Side-chain preferences of a nanobody modelled against the Veg protein

The target is the Veg protein of Lactobacillales. The site considered here consists mainly of β-strands, bordered by a helix and loops, and the binder is a nanobody (VHH).

Target sequence: MASNIRAIKQVLDQYLGKTLKVTAELGRNRVRESNGVLCETYPSVFIIELGNESSIDRISYSYTDILTKEIVLSYEDEELSF

Starting nanobody: QVQLQESGGGLVQAGGSLRLSCAASGRSVSTYTMGWFRKAPGKEREFVAAINLHLGTIYYADSVKGRFAFSRDNAKNTVYLQMNSLKPEDTAVYYCVAAKYGVIGSSSEDLYDYWGQGTQVTVSS

Computed backbone of the complex, before any changes:
């Protein structure tokens, strides 16, 4: 699993600065779809920036969230494969 | 599912201190953002403070900065808000909140997915 996390980061590094659609499980049968810019990739988390006016909302996600499929990322309507 | 249980509210004289606790159950929240909002009569809900457990960063509203201090105990799935130098304008119901994914530098209510029942804090003059 350590190699899977590193492999996910390596793929996401190619999308720095790109707008991704994030489909996130929130629990209680809720799902949030949002579009945001991949701003940063750290060893264990990556940062998505939502919005761009008077309110800057940034959300951190773990690569584990991708492994558990709690987060699904898409670029230009195509789901990213890891 | 995460359930949030606040405790530590009560009545205190101005200048006094209280420590709020928020215990999370259902799953580990070690990668969540946890925080507090408050609602005073006749006012809209107001962001108080939050800790992004992914990054370890803490954010405070300007009105409480320097008086309130956030801490955590990951082993107990619990966060604490130490409230010092309390003022009558701090009187409110304090709600523990949590976001499954890390929130960074935002006071927007819409990013918090879980809300506790609230605990009353009353500061007398």
């Amino acid at each position: 699993m350590a190699s899977n996390i590193r492999a996910i980061k390596q793929v996401l590094d190619q999308y720095l600065g790109k707008t991704l659609k994030v489909t996130a499980e929130l629990g209680r049968n809720r799902v949030r779809e949002s579009n945001g810019v991949l701003c940063e990739t750290y060893p264990s988390v990556f940062i998505i920036e939502l919005g761009n006016e008077s309110s800057i909302d940034r959300i951190s996600y773990s690569y584990t969230d991708i492994l558990t499929k709690e987060i699904v990322l898409s670029y230009e309507d195509e789901e990213l494969s890891f | 599912q995460v359930q949030l249980q606040e405790s530590g509210g009560g009545l205190v004289q101005a200048g006094g201190s209280l420590r709020l606790s928020c215990a999370a159950s259902g799953r580990s929240v070690s990668t969540y953002t946890m925080g507090w909002f408050r609602k005073a009569p006749g006012k809209e809900r107001e962001f108080v403070a939050a800790i992004n457990l992914h990054l370890g960063t803490i954010y405070y509203a300007d009105s409480v900065k320097g008086r309130f201090a956030f801490s955590r105990d990951n082993a107990k799935n619990t966060v604490y808000l130490q409230m010092n130098s309390l003022k009558p304008e701090d009187t409110a119901v304090y709600y523990c909140v949590a976001a499954k994914y890390g929130v960074i530098g935002s006071s927007s209510e819409d990013l918090y997915d879980y809300w506790g029942q609230g605990t009353q804090v009353t500061v007398s003059s």

All structures here are predicted, and every effect comes from comparing computed interfaces, with nothing measured. Numbering is sequential along each chain. Target residues are identified as such, and all others belong to the nanobody. The parent is the best design so far.

At the start, CDR3 supplies most contacts. G102 and I104 form backbone hydrogen bonds with a target strand at S60 and R58, while Y101 lies among target A24, E25, Y61, D65 and I71. S106 and L111 meet target D57, and K100 and D113 form salt bridges with target E70 and R32, respectively. In CDR2, H54 rests on target V45.

1. Y101→T + Y114→W, both in CDR3, gives a predicted loss. In the parent, Y101 hydrogen-bonds to the target backbone at E25 and E70, and Y114 does so at L26. The mutant cannot be placed reliably. Threonine is probably too short to replace the ring's contacts, although the two substitutions are not separated.

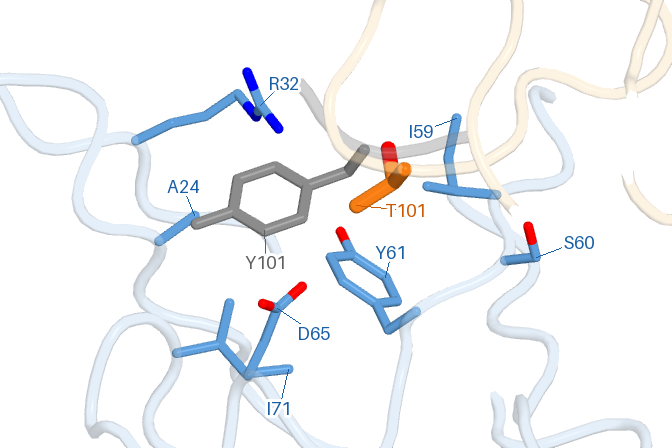
Y101→T, with the old side chain in gray, the new one in orange, and target residues including A24, Y61, D65 and I71 in blue. Here and below, any dashes link polar atoms that lie close in one sampled model; only those that persist from model to model count as bonds in the text.

2. L111→I + Y114→F leaves predicted binding about the same. In CDR3, I111 keeps the contact with target D57 and adds target I59. F114 lacks the hydroxyl and only grazes target L26, losing the hydrogen bond. Either these differences matter little or they offset each other.

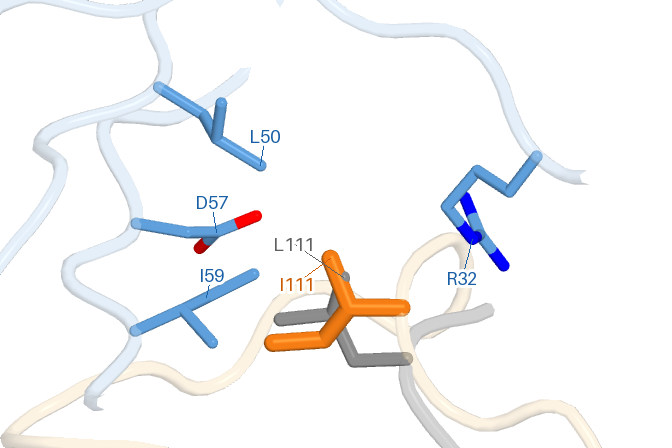
L111→I beside target R32, L50, D57 and I59.

3. L111→P + Y114→W performs on a par with the parent in silico. P111 contacts target I56 instead of D57, and W114 lies against target G27. S106 exchanges its hydrogen bond to target D57 for one to the target S55 backbone, and K100 loses its bond to target E25. The loop appears able to rearrange its contacts without net benefit.

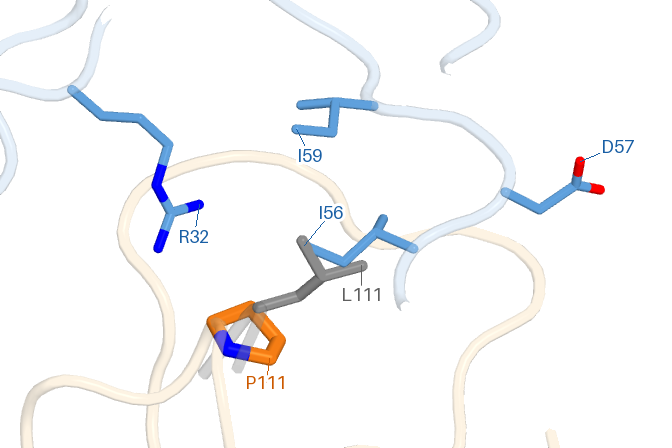
L111→P near target R32, I56, D57 and I59.

4. N52→E + H54→Q, in CDR2, is neither favored nor disfavored by the calculation. Position 52 remains at the fringe of target S60, and glutamine rests on target V45 as histidine does. That contact does not seem to require a ring.

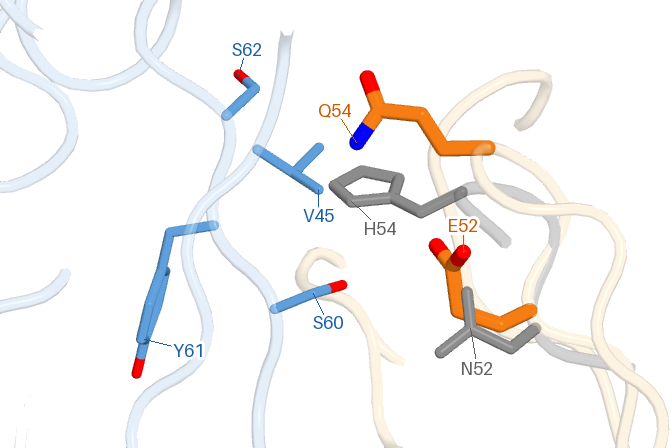
N52→E + H54→Q with target V45, S60, Y61 and S62.

5. L55→N + S106→G is predicted to impair binding. In the parent, CDR2 residue L55 only brushes target V45, while S106 in CDR3 hydrogen-bonds to target D57. No dependable arrangement emerges for the mutant, so the cost could lie in the lost hydrophobic side chain, the lost hydroxyl, or their combination.

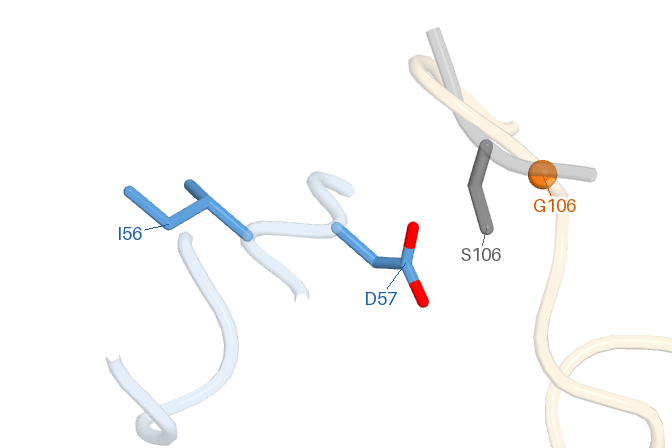
S106→G next to target I56 and D57.

6. G102→E + D113→Q produces a large predicted loss. These CDR3 positions originally provide the backbone pairing with target S60 and the salt bridge with target R32. Glutamate may crowd the closely paired backbones, and neutral glutamine cannot form a salt bridge. Both explanations are inferences, since the mutant's position on the target is uncertain.

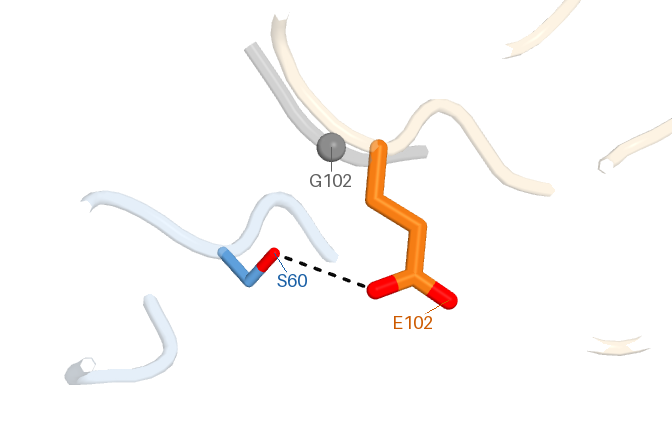
G102→E opposite target S60.

7. Y101→D + D113→N is strongly disfavored by the calculation, which finds no convincing complex. Aspartate removes the ring that lies against target Y61 and I71, and would bring negative charge near target D65 and E70. Asparagine gives up the charge that pairs with target R32. Either could contribute.

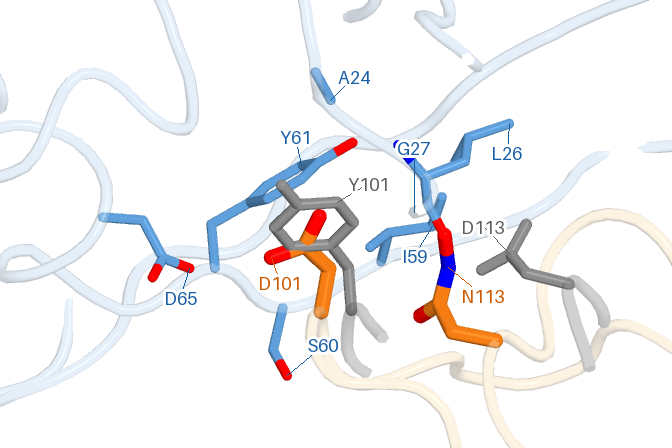
Y101→D + D113→N with target A24, L26, Y61 and D65.

8. G102→T + L111→H underperforms in silico, and its binding geometry is unresolved. A β-branched threonine may fit poorly where glycine pairs with target S60, which would agree with mutant 6. However, histidine also replaces the leucine lying against target D57, so the cause remains open.

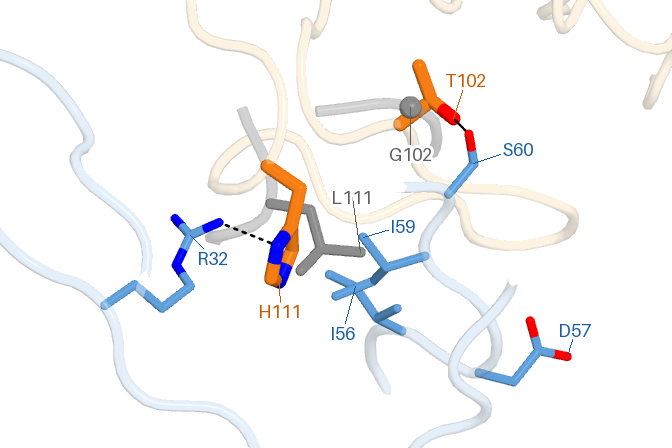
G102→T + L111→H near target R32, D57, I59 and S60.

9. G105→Y + L111→K is expected to reduce affinity. G105, in CDR3, has no persistent target contact, and the mutant yields no trustworthy contacts to compare. Tyrosine might disturb a loop shape that glycine permits. Lysine could in principle pair with target D57, but any such benefit fails to carry the mutant.

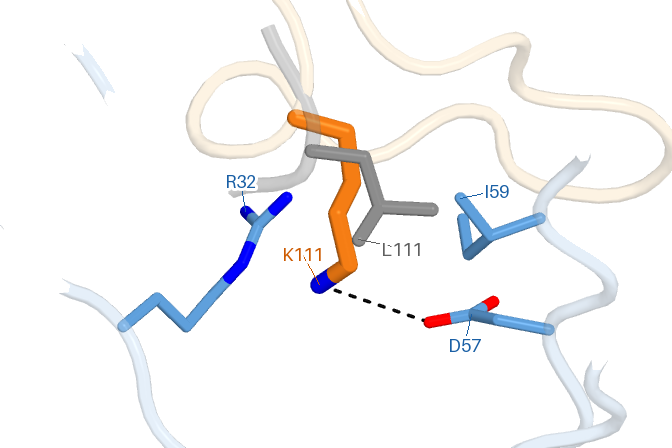
L111→K alongside target R32, D57 and I59.

10. With G102→R + Y114→R, the result is a predicted loss. The parent residues hydrogen-bond to the target backbone at S60 and L26, whereas the mutant has no well-defined placement. Arginine may be too bulky at 102, or poorly suited at 114 to a region that includes target R32.

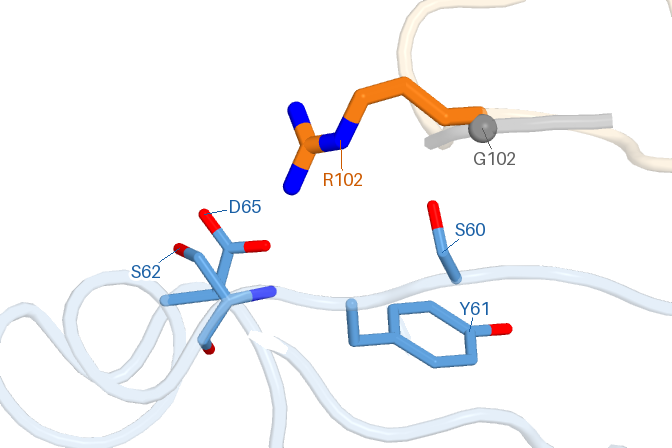
G102→R with target S60, Y61, S62 and D65.

11. G56→D + S106→G gives a predicted gain. Position 56, in CDR2, makes no lasting target contact before or after, and G106 gives up serine's hydrogen bond to target D57. Elsewhere, H54 gains a hydrogen bond to the target S60 backbone, suggesting an indirect effect on how the loops sit. Neither substitution can be credited alone, but S106→G, also present in mutant 5, is evidently tolerable in this setting. Both are carried forward in the new parent.

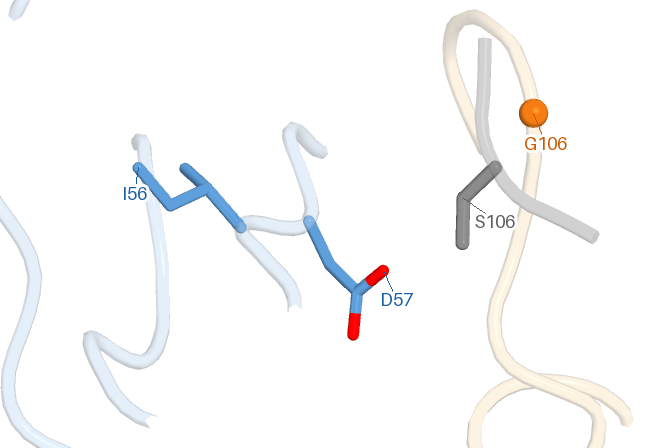
S106→G beside target I56 and D57.

12. S107→I + Y114→W makes no appreciable difference to predicted binding. Where S107 in CDR3 scarcely reaches target D57, I107 bonds to it through its backbone and leans on target S55. W114 loses the hydrogen bond to target L26 and finds no regular partner. The new contacts may simply balance the lost one.

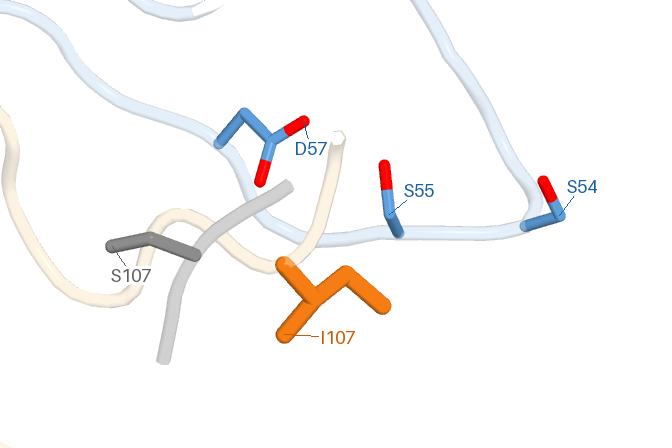
S107→I near target S54, S55 and D57.

13. Y101→H + L111→E is disfavored by the calculation. H101 retains packing with target A24 and Y61 and hydrogen-bonds to target D65, but no longer packs against target E25, L26 or I71. E111 leaves target D57 and I59 for S55 and I56, and H54 loses its hold on target S60. New polar bonds apparently do not repay the lost contacts, and glutamate may be repelled by target D57.

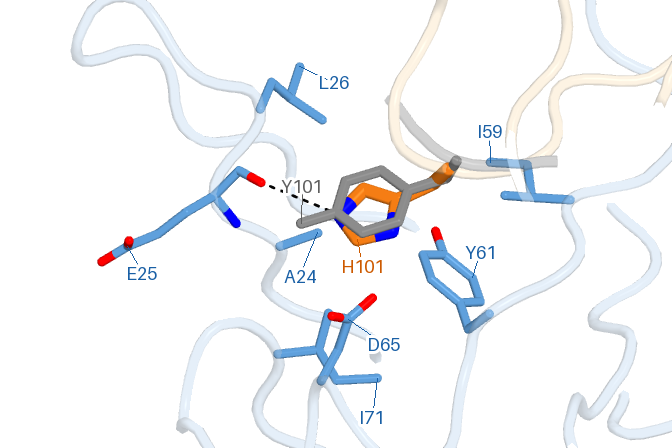
Y101→H among target A24, E25, L26, Y61, D65 and I71.

14. L53→K + Y101→F is predicted to improve binding greatly. F101 loses tyrosine's hydrogen bonds to the target backbone, yet stays against target A24, Y61, D65 and I71 and adds packing with target E70. G102 gains a further hydrogen bond to target S60, while Y114 loses its bond to target L26. The ring may settle better without its hydroxyl. K53, in CDR2, has no stable target contact, like the leucine before it, but an indirect contribution cannot be excluded. This mutant becomes the parent.

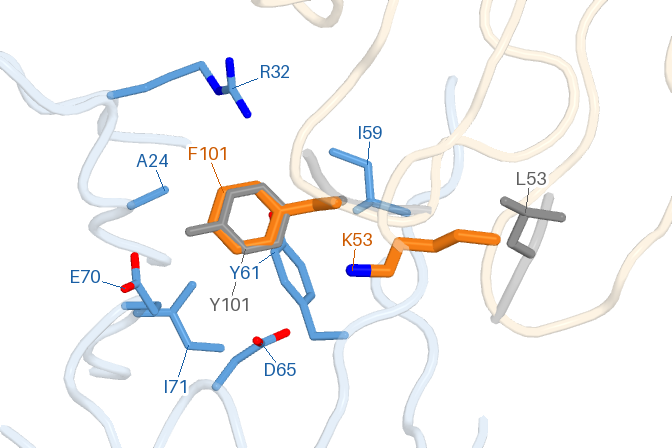
L53→K + Y101→F with target A24, Y61, D65, E70 and I71.

15. F101→L + G102→P underperforms the new parent by a wide margin in silico, with no reliable docking. Leucine lacks the flat ring that meets target Y61 and its neighbors. Proline has no amide hydrogen and restricts the backbone, so it probably disrupts the pairing with target S60.

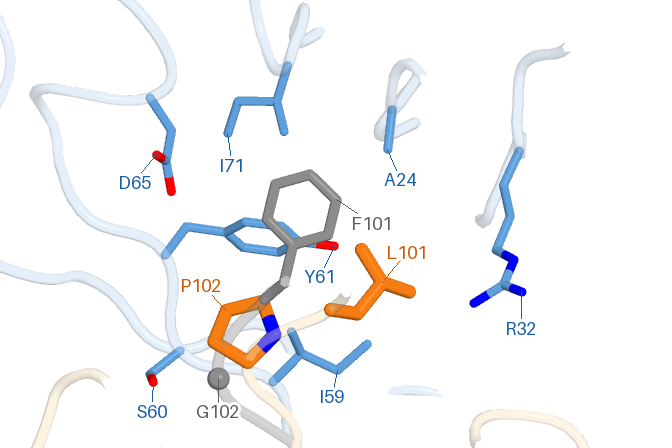
F101→L + G102→P near target A24, S60, Y61 and I71.

16. For S108→G + L111→S, both in CDR3, affinity is expected to fall. G108 still hydrogen-bonds to target D57, through its backbone. S111 only skims target D57 and I59, against which leucine packs. The loss of nonpolar bulk is a plausible cause, although added flexibility at 108 could also count.

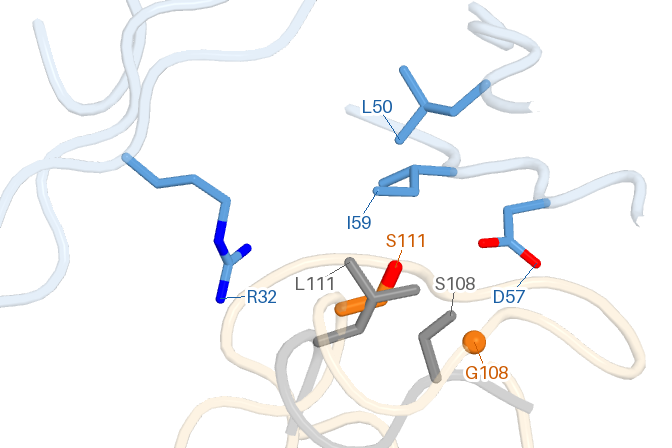
S108→G + L111→S beside target R32, L50, D57 and I59.

17. V103→D + I104→E brings a large predicted loss. In the parent's CDR3, V103 has only marginal contact with target R58, but I104 pairs with that residue's backbone and lies against target I47 and R58. The mutant has no credible bound arrangement. Adjacent carboxylates probably suit this partly nonpolar strand surface poorly, despite the nearby arginine.

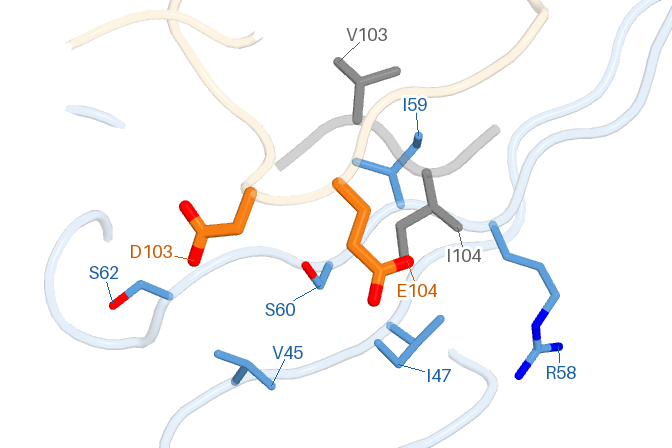
V103→D + I104→E with target V45, I47, R58 and S60.

18. F101→L + G102→R is predicted to impair binding severely. The parent's aromatic packing and its hydrogen bonds to target S60 give way to a poorly determined complex. As in mutant 15, both the ring and the glycine are removed, so their contributions cannot be separated. The parent is retained.

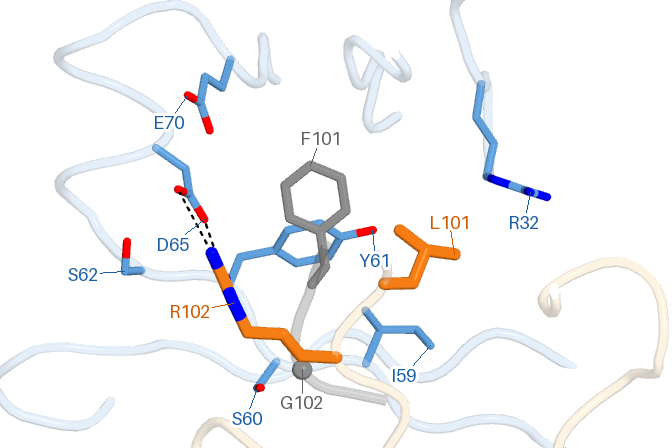
F101→L + G102→R among target S60, Y61, D65 and E70.

The best design overall is mutant 14, which carries L53→K + G56→D + Y101→F + S106→G. It far outperforms the starting nanobody in silico, and its interface is predicted with moderate confidence.

Final nanobody: QVQLQESGGGLVQAGGSLRLSCAASGRSVSTYTMGWFRKAPGKEREFVAAINKHLDTIYYADSVKGRFAFSRDNAKNTVYLQMNSLKPEDTAVYYCVAAKFGVIGGSSEDLYDYWGQGTQVTVSS

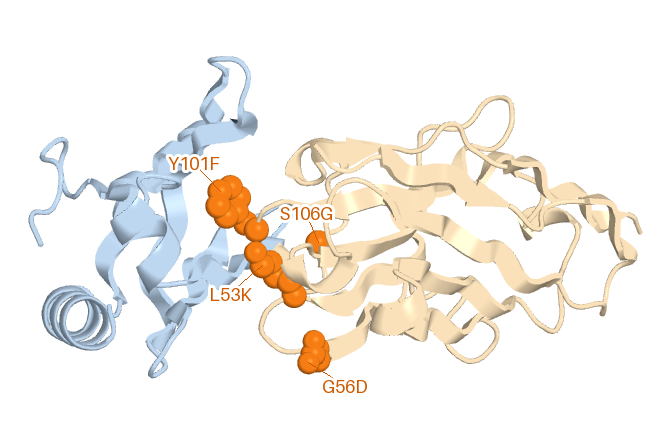
The whole final complex, with the target in pale blue, the nanobody in pale orange, and side chains that differ from the start as orange spheres.

Against this target, the predictions favor a CDR3 that pairs with the target strand from R58 to S60 and sets an aromatic ring among target A24, Y61, D65, E70 and I71. The best design has phenylalanine at 101 for that ring, glycine at 102 for close backbone approach, and hydrophobic isoleucine at 104 over target I47. Position 111 appears to prefer a nonpolar side chain, with leucine, isoleucine and proline all accommodated. Around this core, K100 and D113 supply charges complementary to target E70 and R32, while N52 and H54 hydrogen-bond to target S60. K53, D56 and G106 accompany the predicted gains, but direct contacts do not explain their roles.

The predictions disfavor mutants that replace G102, put a smaller or nonaromatic residue in place of the six-membered ring at 101, make 103 and 104 acidic, make 111 polar or charged, or neutralize D113. Each of these patterns rests on paired substitutions and is therefore an inference. Positions 52, 54 and 107 seem more tolerant, as does 114 among aromatic residues. Overall, the calculations favor preserving backbone pairing and nonpolar packing over adding side-chain hydrogen bonds.